# Shaping a minibinder for a GyrI-like protein

Target, a GyrI-like domain-containing protein from Runella: MNIKESKPYNALVFRVRTTLPELSNHVAHVAKNLYREAARLDLMVTGVIHWNYYGIDGQPDTKFLLEIALPIQEKEVVSSEFEWRRIAGFKCVSAVLDGPWEQLPKTYETLIRQLQAQGLHMTDECREMYINMDFETPENNITEVQVGVR

Starting binder, 67 residues: MRRRREERERRRREILEEAEEKFRERMEEIMSSPDYDPDDIDALIGAYAEVPWPAYYRLKKIEEEEQ

Predicted starting complex, target first:
């Protein structure tokens, strides 16, 4: 388990307040549109898509902030579709899932057990980095999950 | 003490097995929809977020019981 302060980065972002059951209603085509907008603005993409969760607790009626972020070069931009933001670092523990997303619950369980063994407490902030996505061969997926700690 | 530890491990396994089953059911539902677009990565990621977060919260509650 790696305790770290994640690094800040610049991004084009989409943000929405939602509940878990409503989440799918808000996110159709967001990544594709983020890449399209970066290309339209002639921006260098500097990293992978992040899904950042603020205020999440797993309950179906909790509204949390979802932020879908495409890292870009440091350049001031104006977009009518998306915001430009500098995403702050945060203190977290992380794990890399090498394999299908069906294993995400196991990945989180491993992190929870590890942070507890070190006397850490989870915050309500989490981030997921989608490093490789292969929908024909999910065994090739690579996903980093980061859980905020205090 | 051994009995309480074994009960917690059984509860964890049950949560994980249930989450895995729910993932499969949700993915089948999405992939069988007439609106399914295999290139829409956000719809697929959203489906994963809907399923593991309830499991994650339940696992968190088990950890809190150990304190």
């Amino acid at each position: 388990m790696n305790i770290k302060e994640s690094k800040p980065y610049n991004a084009l972002v989409f943000r929405v307040r939602t509940t878990l059951p409503e989440l799918s209603n808000h996110v159709a085509h967001v990544a594709k549109n983020l890449y399209r907008e970066a290309a339209r603005l002639d921006l260098m993409v500097t990293g992978v898509i992040h899904w950042n969760y603020y205020g999440i607790d797993g309950q179906p009626d909790t509204k949390f902030l979802l932020e879908i972020a495409l890292p870009i070069q440091e350049k001031e931009v104006v977009s009518s579709e998306f915001e430009w933001r500098r995403i702050a670092g945060f203190k977290c523990v992380s794990a890399v899932l090498d394999g299908p997303w069906e294993q995400l619950p196991k990945t989180y369980e491993t992190l929870i057990r590890q942070l507890q063994a070190q006397g850490l407490h989870m915050t309500d902030e989490c981030r997921e980095m989608y490093i490789n996505m292969d929908f024909e061969t999910p065994e090739n997926n690579i996903t980093e999950v980061q859980v905020g700690v205090r | 003490m051994r009995r309480r530890r074994e009960e917690r491990e059984r509860r964890r396994r049950e949560i994980l097995e249930e989450a895995e089953e729910k993932f499969r059911e949700r993915m089948e539902e999405i992939m069988s929809s007439p609106d399914y677009d295999p290139d829409d990565i956000d719809a697929l990621i959203g489906a994963y977020a809907e399923v593991p977060w309830p499991a994650y919260y339940r696992l968190k509650k088990i950890e809190e019981e150990e304190q």

The target site combines strands bearing the aromatic W51, Y53 and Y130, helices bearing L23, W101, Y108 and E109, and nearby loops. The binder has two helices joined by a loop. All structures and binding outcomes here are computed predictions, untested by experiment. Each round edits the best design so far, called the reference.

## Binder helix 2 and its surroundings

Q: Round 1 makes W53L and Y57Q, replacing aromatic rings on helix 2. The starting binder has no reliable placement on the target, so its contacts are unknown. Is the pair likely to improve, impair or maintain binding?

A: It likely impairs binding, and the start remains the reference. The variant cannot be placed reliably either, so contacts offer no explanation.

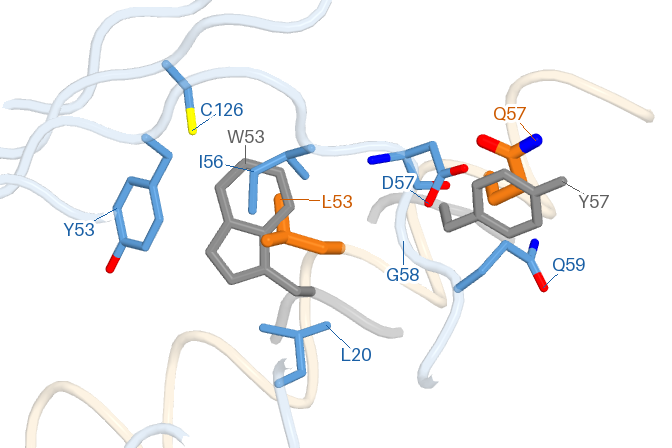
W53L and Y57Q, with old side chains gray, new ones orange, and target residues including L20, Y53 and Q59 blue. Only one of the repeated predictions is pictured each time, with dashes for its possible hydrogen bonds; some don't hold up in repeat predictions, and the text doesn't count them.

Q: Round 2 pairs R12N, removing a charge from helix 1, with G46V, adding a branched side chain to helix 2. Neither old residue has known partners. Is this harmful or helpful to the complex?

A: Harmful, by prediction, and both are dropped. Placement stays uncertain, and neither edit can be blamed alone.

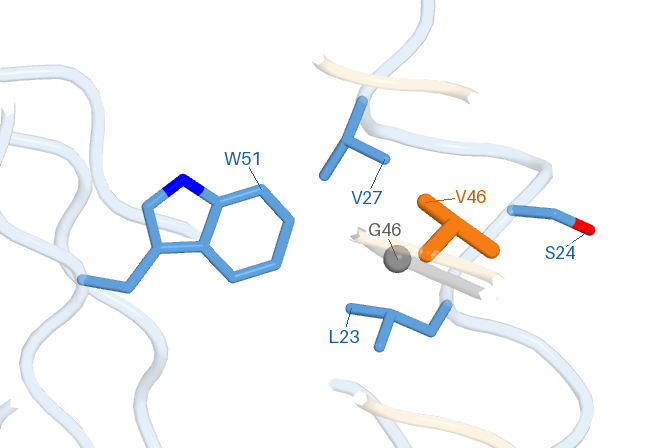
G46V with target L23, S24, V27 and W51.

Q: Round 3 makes Y56T and L59R, shrinking one helix 2 residue and charging another, again from unknown contacts. Does this weaken or strengthen binding?

A: It weakens predicted binding and is discarded. Losing hydrophobic surface may matter, but no dependable structure confirms that.

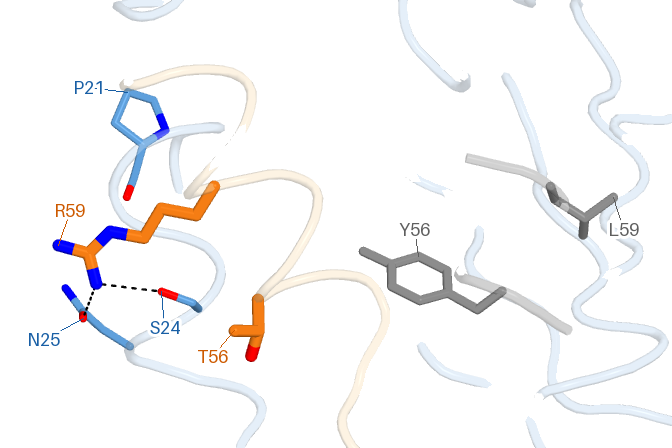
Y56T and L59R, with the old binder laid onto the new pose, beside target P21, S24 and N25.

Q: Round 4 tries L44M, exchanging a leucine with no established partners for flexible methionine. Does it reduce affinity?

A: No, predicted affinity stays about the same. This conservative swap leaves placement unresolved, and L44 stays.

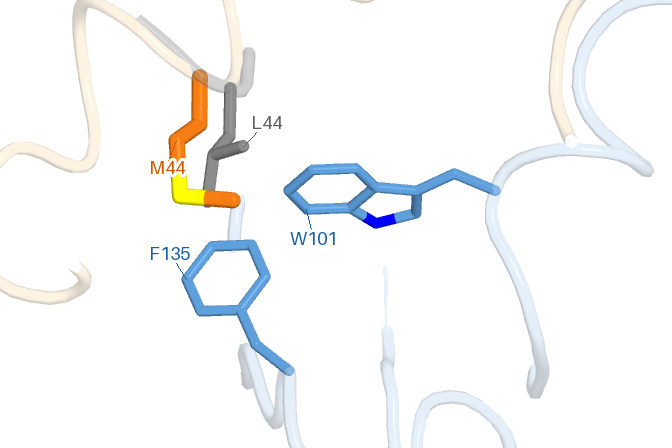
L44M with target W101 and F135.

Q: Round 5 puts rings in place of two leucines of unknown contacts, through L44F and L59H. Would the pair be worth keeping?

A: No, predicted binding declines. The binder's position remains too uncertain to show why.

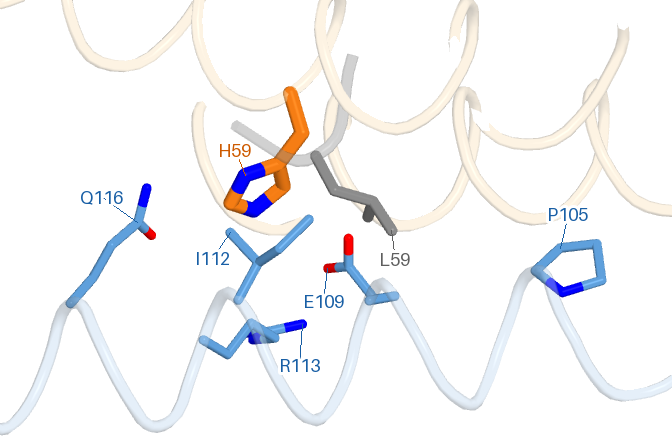
L59H with target P105, E109, I112, R113 and Q116.

Q: Round 6 applies L44F alone to the start. Is its effect on affinity enhancing, neutral or detrimental?

A: Neutral in the prediction, with placement still unsettled, so it is not adopted. This suggests that L59H, alone or in combination, causes the decline in round 5.

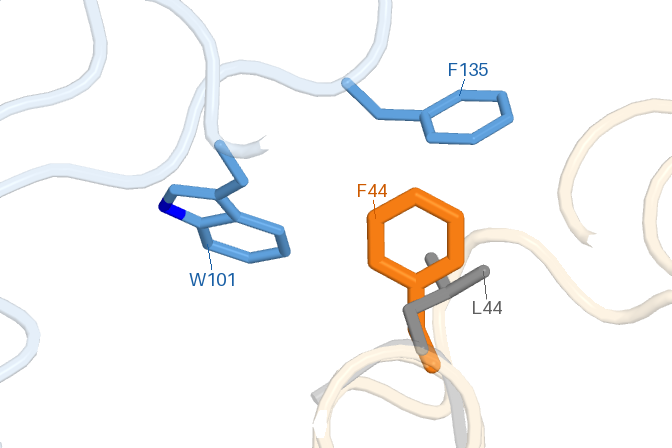
L44F with target W101 and F135.

Q: Round 7 combines Y48L and E63W on helix 2, where the old tyrosine and glutamate have no known partners. Should binding improve, suffer or hold?

A: It likely improves greatly, and this design becomes the reference. The binder now has a credible placement, with L48 against target W101 and W63 against target I112, Q116 and M122. Leucine may fit beside the target tryptophan better than tyrosine, and losing glutamate may suit a partly hydrophobic patch. The two effects are not separated.

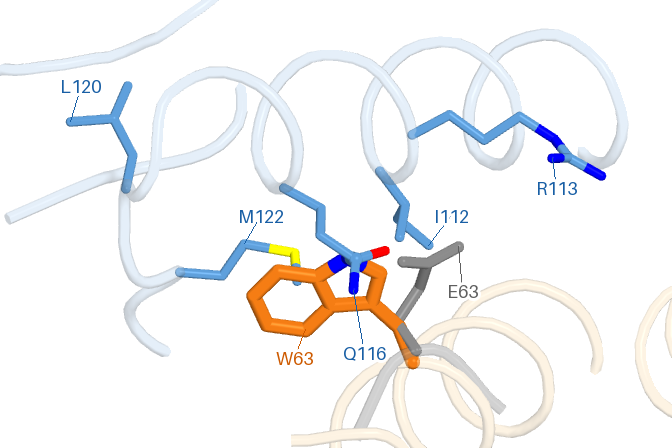
E63W with target I112, R113, Q116, L120 and M122.

## The target's strands and the helix around P105

Q: Round 8 makes A49R and P52L. Binder A49 grazes target L20 and L23, while P52 rests on target L104 and P105. Is the pair harmful or helpful?

A: Harmful, as modelled, so neither is kept. R49 reaches target L23, hydrogen-bonds to target Y53 and Y130, and forms a salt bridge with target E128. L52 adds target Y108. Elsewhere, binder E50 and A55 lose contacts. Accommodating a long, charged arginine may cost more than its bonds repay, though L52 could also contribute.

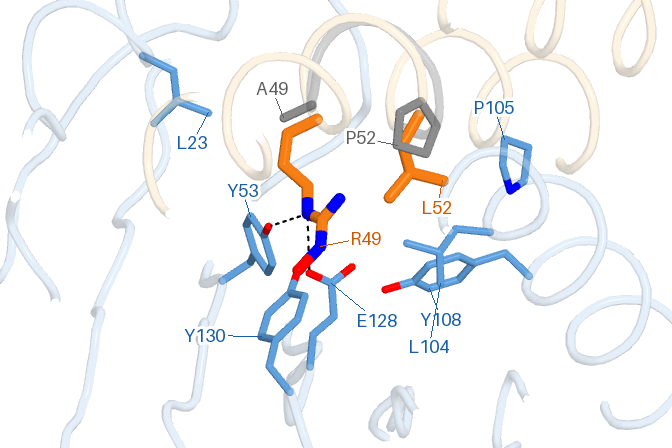
A49R and P52L with target residues including L23, Y53, Y108, E128 and Y130.

Q: Round 9 changes the same lightly touching alanine by itself, with A49L. Does binding weaken or strengthen?

A: Predicted binding weakens sharply, and A49 stays. Leucine meets target L23, W51 and Y53, chemically suitable partners. Together with round 8, this suggests limited room at position 49, whether the larger side chain is charged or hydrophobic.

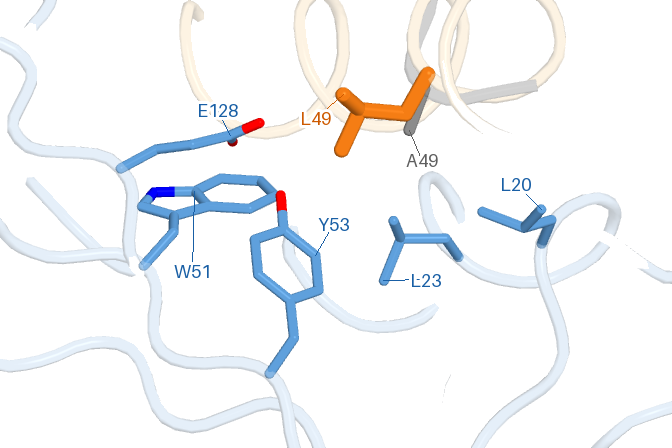
A49L with target L20, L23, W51, Y53 and E128.

Q: Round 10 makes L16F on helix 1, where the leucine lies against target P105 and K106. Does it reduce affinity?

A: Yes, predicted affinity falls steeply, and L16 is retained. The binder loses its reliable placement, perhaps because a rigid ring cannot fit where leucine meets the target helix.

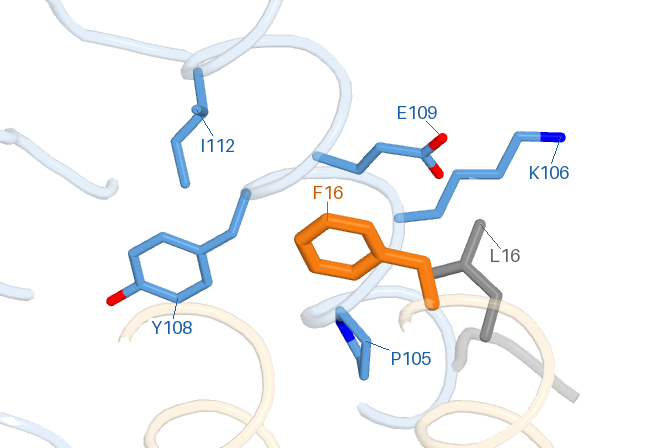
L16F with target P105, K106, Y108, E109 and I112.

## The patches around target M122 and A31

Q: Round 11 tries Y56F, removing the hydroxyl from a ring that touches target Y108, I112 and M122. Would it be worth keeping?

A: Not especially; predicted binding barely changes, and Y56 stays. Phenylalanine keeps those partners and adds target V147. The ring, rather than the hydroxyl, probably does the work in this hydrophobic patch.

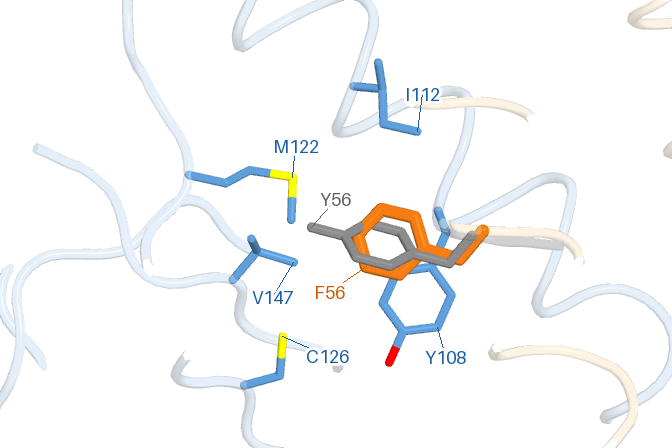
Y56F with target Y108, I112, M122, C126 and V147.

Q: Round 12 combines D42F and W63Q. Binder D42 touches target V27, V30, A31 and W51, hydrogen-bonding to the backbone of V30 and A31. Binder W63 covers target I112, Q116 and M122. Is the effect enhancing, neutral or detrimental?

A: Neutral, as computed, and the reference stands. F42 gives up the hydrogen bonds but adds target I49, I68 and M133, while Q63 loses target M122. Hydrophobic contact may compensate for the lost bonds, or the two edits may offset each other.

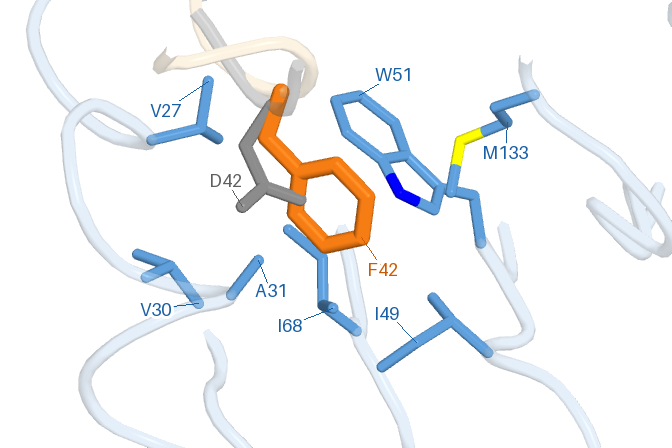
D42F with target V27, V30, A31, I49, W51, I68 and M133.

Q: Round 13 makes Y36I, D42I, Y56F and L59I. Binder Y36, in the loop, has no lasting target contact, D42 and Y56 sit as just described, and L59 touches target E109. Is binding likely to improve, worsen or hold?

A: It likely worsens greatly, and the set is dropped. I36 still has no steady partner, and F56 and I59 keep the old ones. I42 loses the backbone bonds and meets target A31, I49, W51 and M133. F42 also lacks those bonds in a neutral design, so their loss is not a sufficient explanation, and the cause stays unclear.

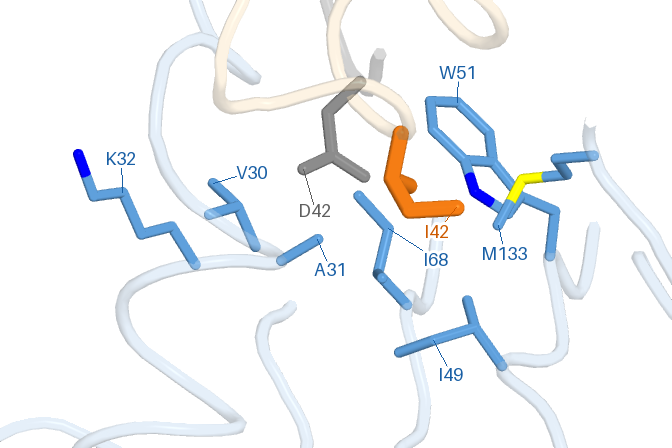
D42I with target residues including A31, I49, W51 and M133.

Q: Round 14 makes W63A, cutting the ring that lies on target I112, Q116 and M122 back to a methyl group. Is that harmful or helpful?

A: Helpful, by a large predicted margin, giving a new reference. A63 touches target Q116 and hydrogen-bonds to it through the binder backbone, while binder Q67 gains a hydrogen bond to target H121. A small residue may let the helix end settle closer. Tryptophan's bulk is evidently unnecessary, despite arriving with the gain in round 7.

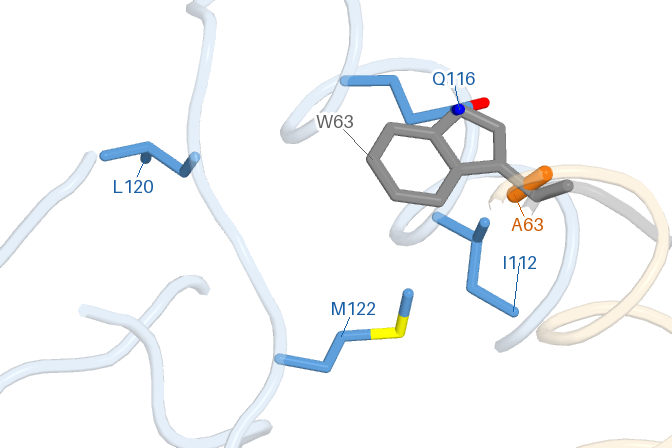
W63A with target I112, Q116, L120 and M122.

## Along the contact face of binder helix 2

Q: Round 15 combines I41P, G46V, P52V and L59F. Binder I41 touches target M133, and G46 skims target L20, L23, S24 and W51. Binder P52 meets target L104 and P105, and L59 meets target E109. Does the set weaken or strengthen binding?

A: It strengthens predicted binding, and all four enter the reference. P41 adds target A31 and F135, V46 nestles against target L23, S24, V27 and W51, V52 adds target Y108, and F59 adds target P105.

Proline generally suits the start of a helix better than its middle, and V46 may fill a gap, but no edit earns individual credit. G46V also appears in the losing pair of round 2, so context may matter.

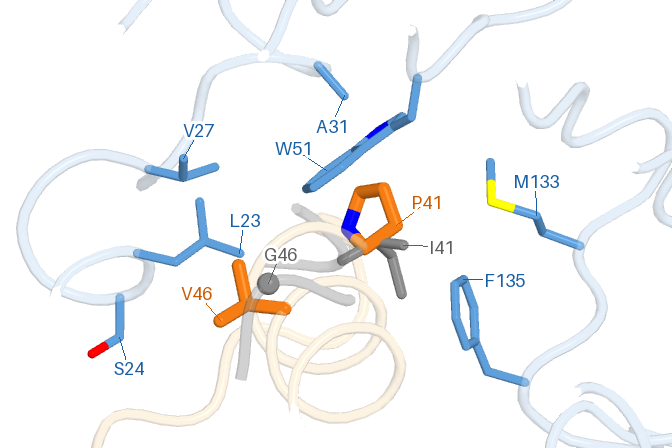
G46V and I41P with target L23, S24, V27, A31, W51, M133 and F135.

Q: Round 16 reverses three of those edits with P41I, V46G and F59L, starting from the contacts just described. It also makes V52F, where valine touches target L104, P105 and Y108. Does this reduce affinity?

A: Yes, predicted affinity drops sharply, and the reference stands. I41 and F52 keep the same partners, but G46 only brushes target L23 and W51, and L59 loses target P105. Looser packing, crowding by F52, or both could be responsible.

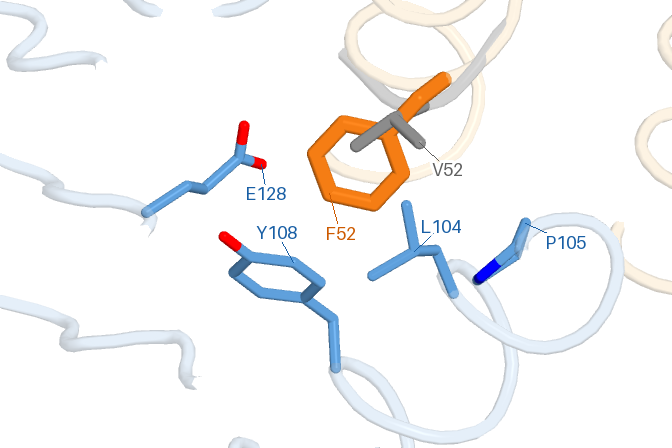
V52F with target L104, P105, Y108 and E128.

## The whole interface

The best design comes from round 15 and is predicted to bind far better than the start. It carries I41P, G46V, Y48L, P52V, L59F and E63A.

Final binder: MRRRREERERRRREILEEAEEKFRERMEEIMSSPDYDPDDPDALIVALAEVVWPAYYRFKKIAEEEQ

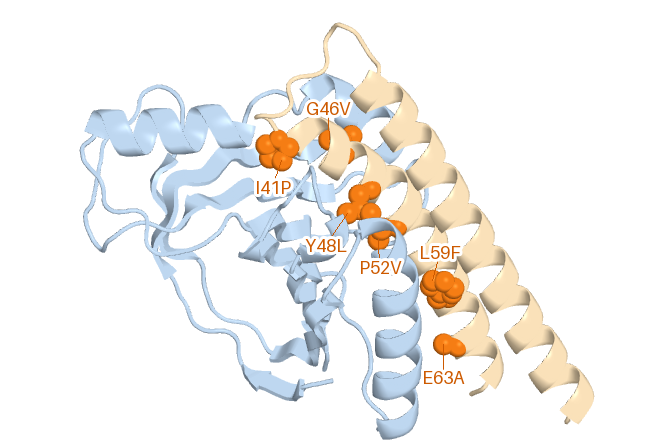
The final complex, with the target pale blue, the binder pale orange, and side chains that differ from the start as orange spheres.

The predictions favor a largely hydrophobic face on binder helix 2. Medium-sized aliphatic residues line one stretch: I45 and V46 on target W51, L48 on target W101, and V52 on target L104 and Y108. Aromatic rings follow, with W53 and Y56 against target Y108, and F59 against target P105 and E109. Phenylalanine serves about equally at 56, and proline is accommodated at 41.

Polar contacts complete the modelled interface. Binder E9, R12 and D37 form salt bridges with target R113, E109 and K32, respectively, while binder D40 and D42 hydrogen-bond to the target backbone around H29.

The clearest predicted preferences, from single edits, concern size: alanine at binder positions 49 and 63, and leucine over phenylalanine at 16. They favor avoiding extra bulk at these positions, even when a larger side chain would touch more of the target.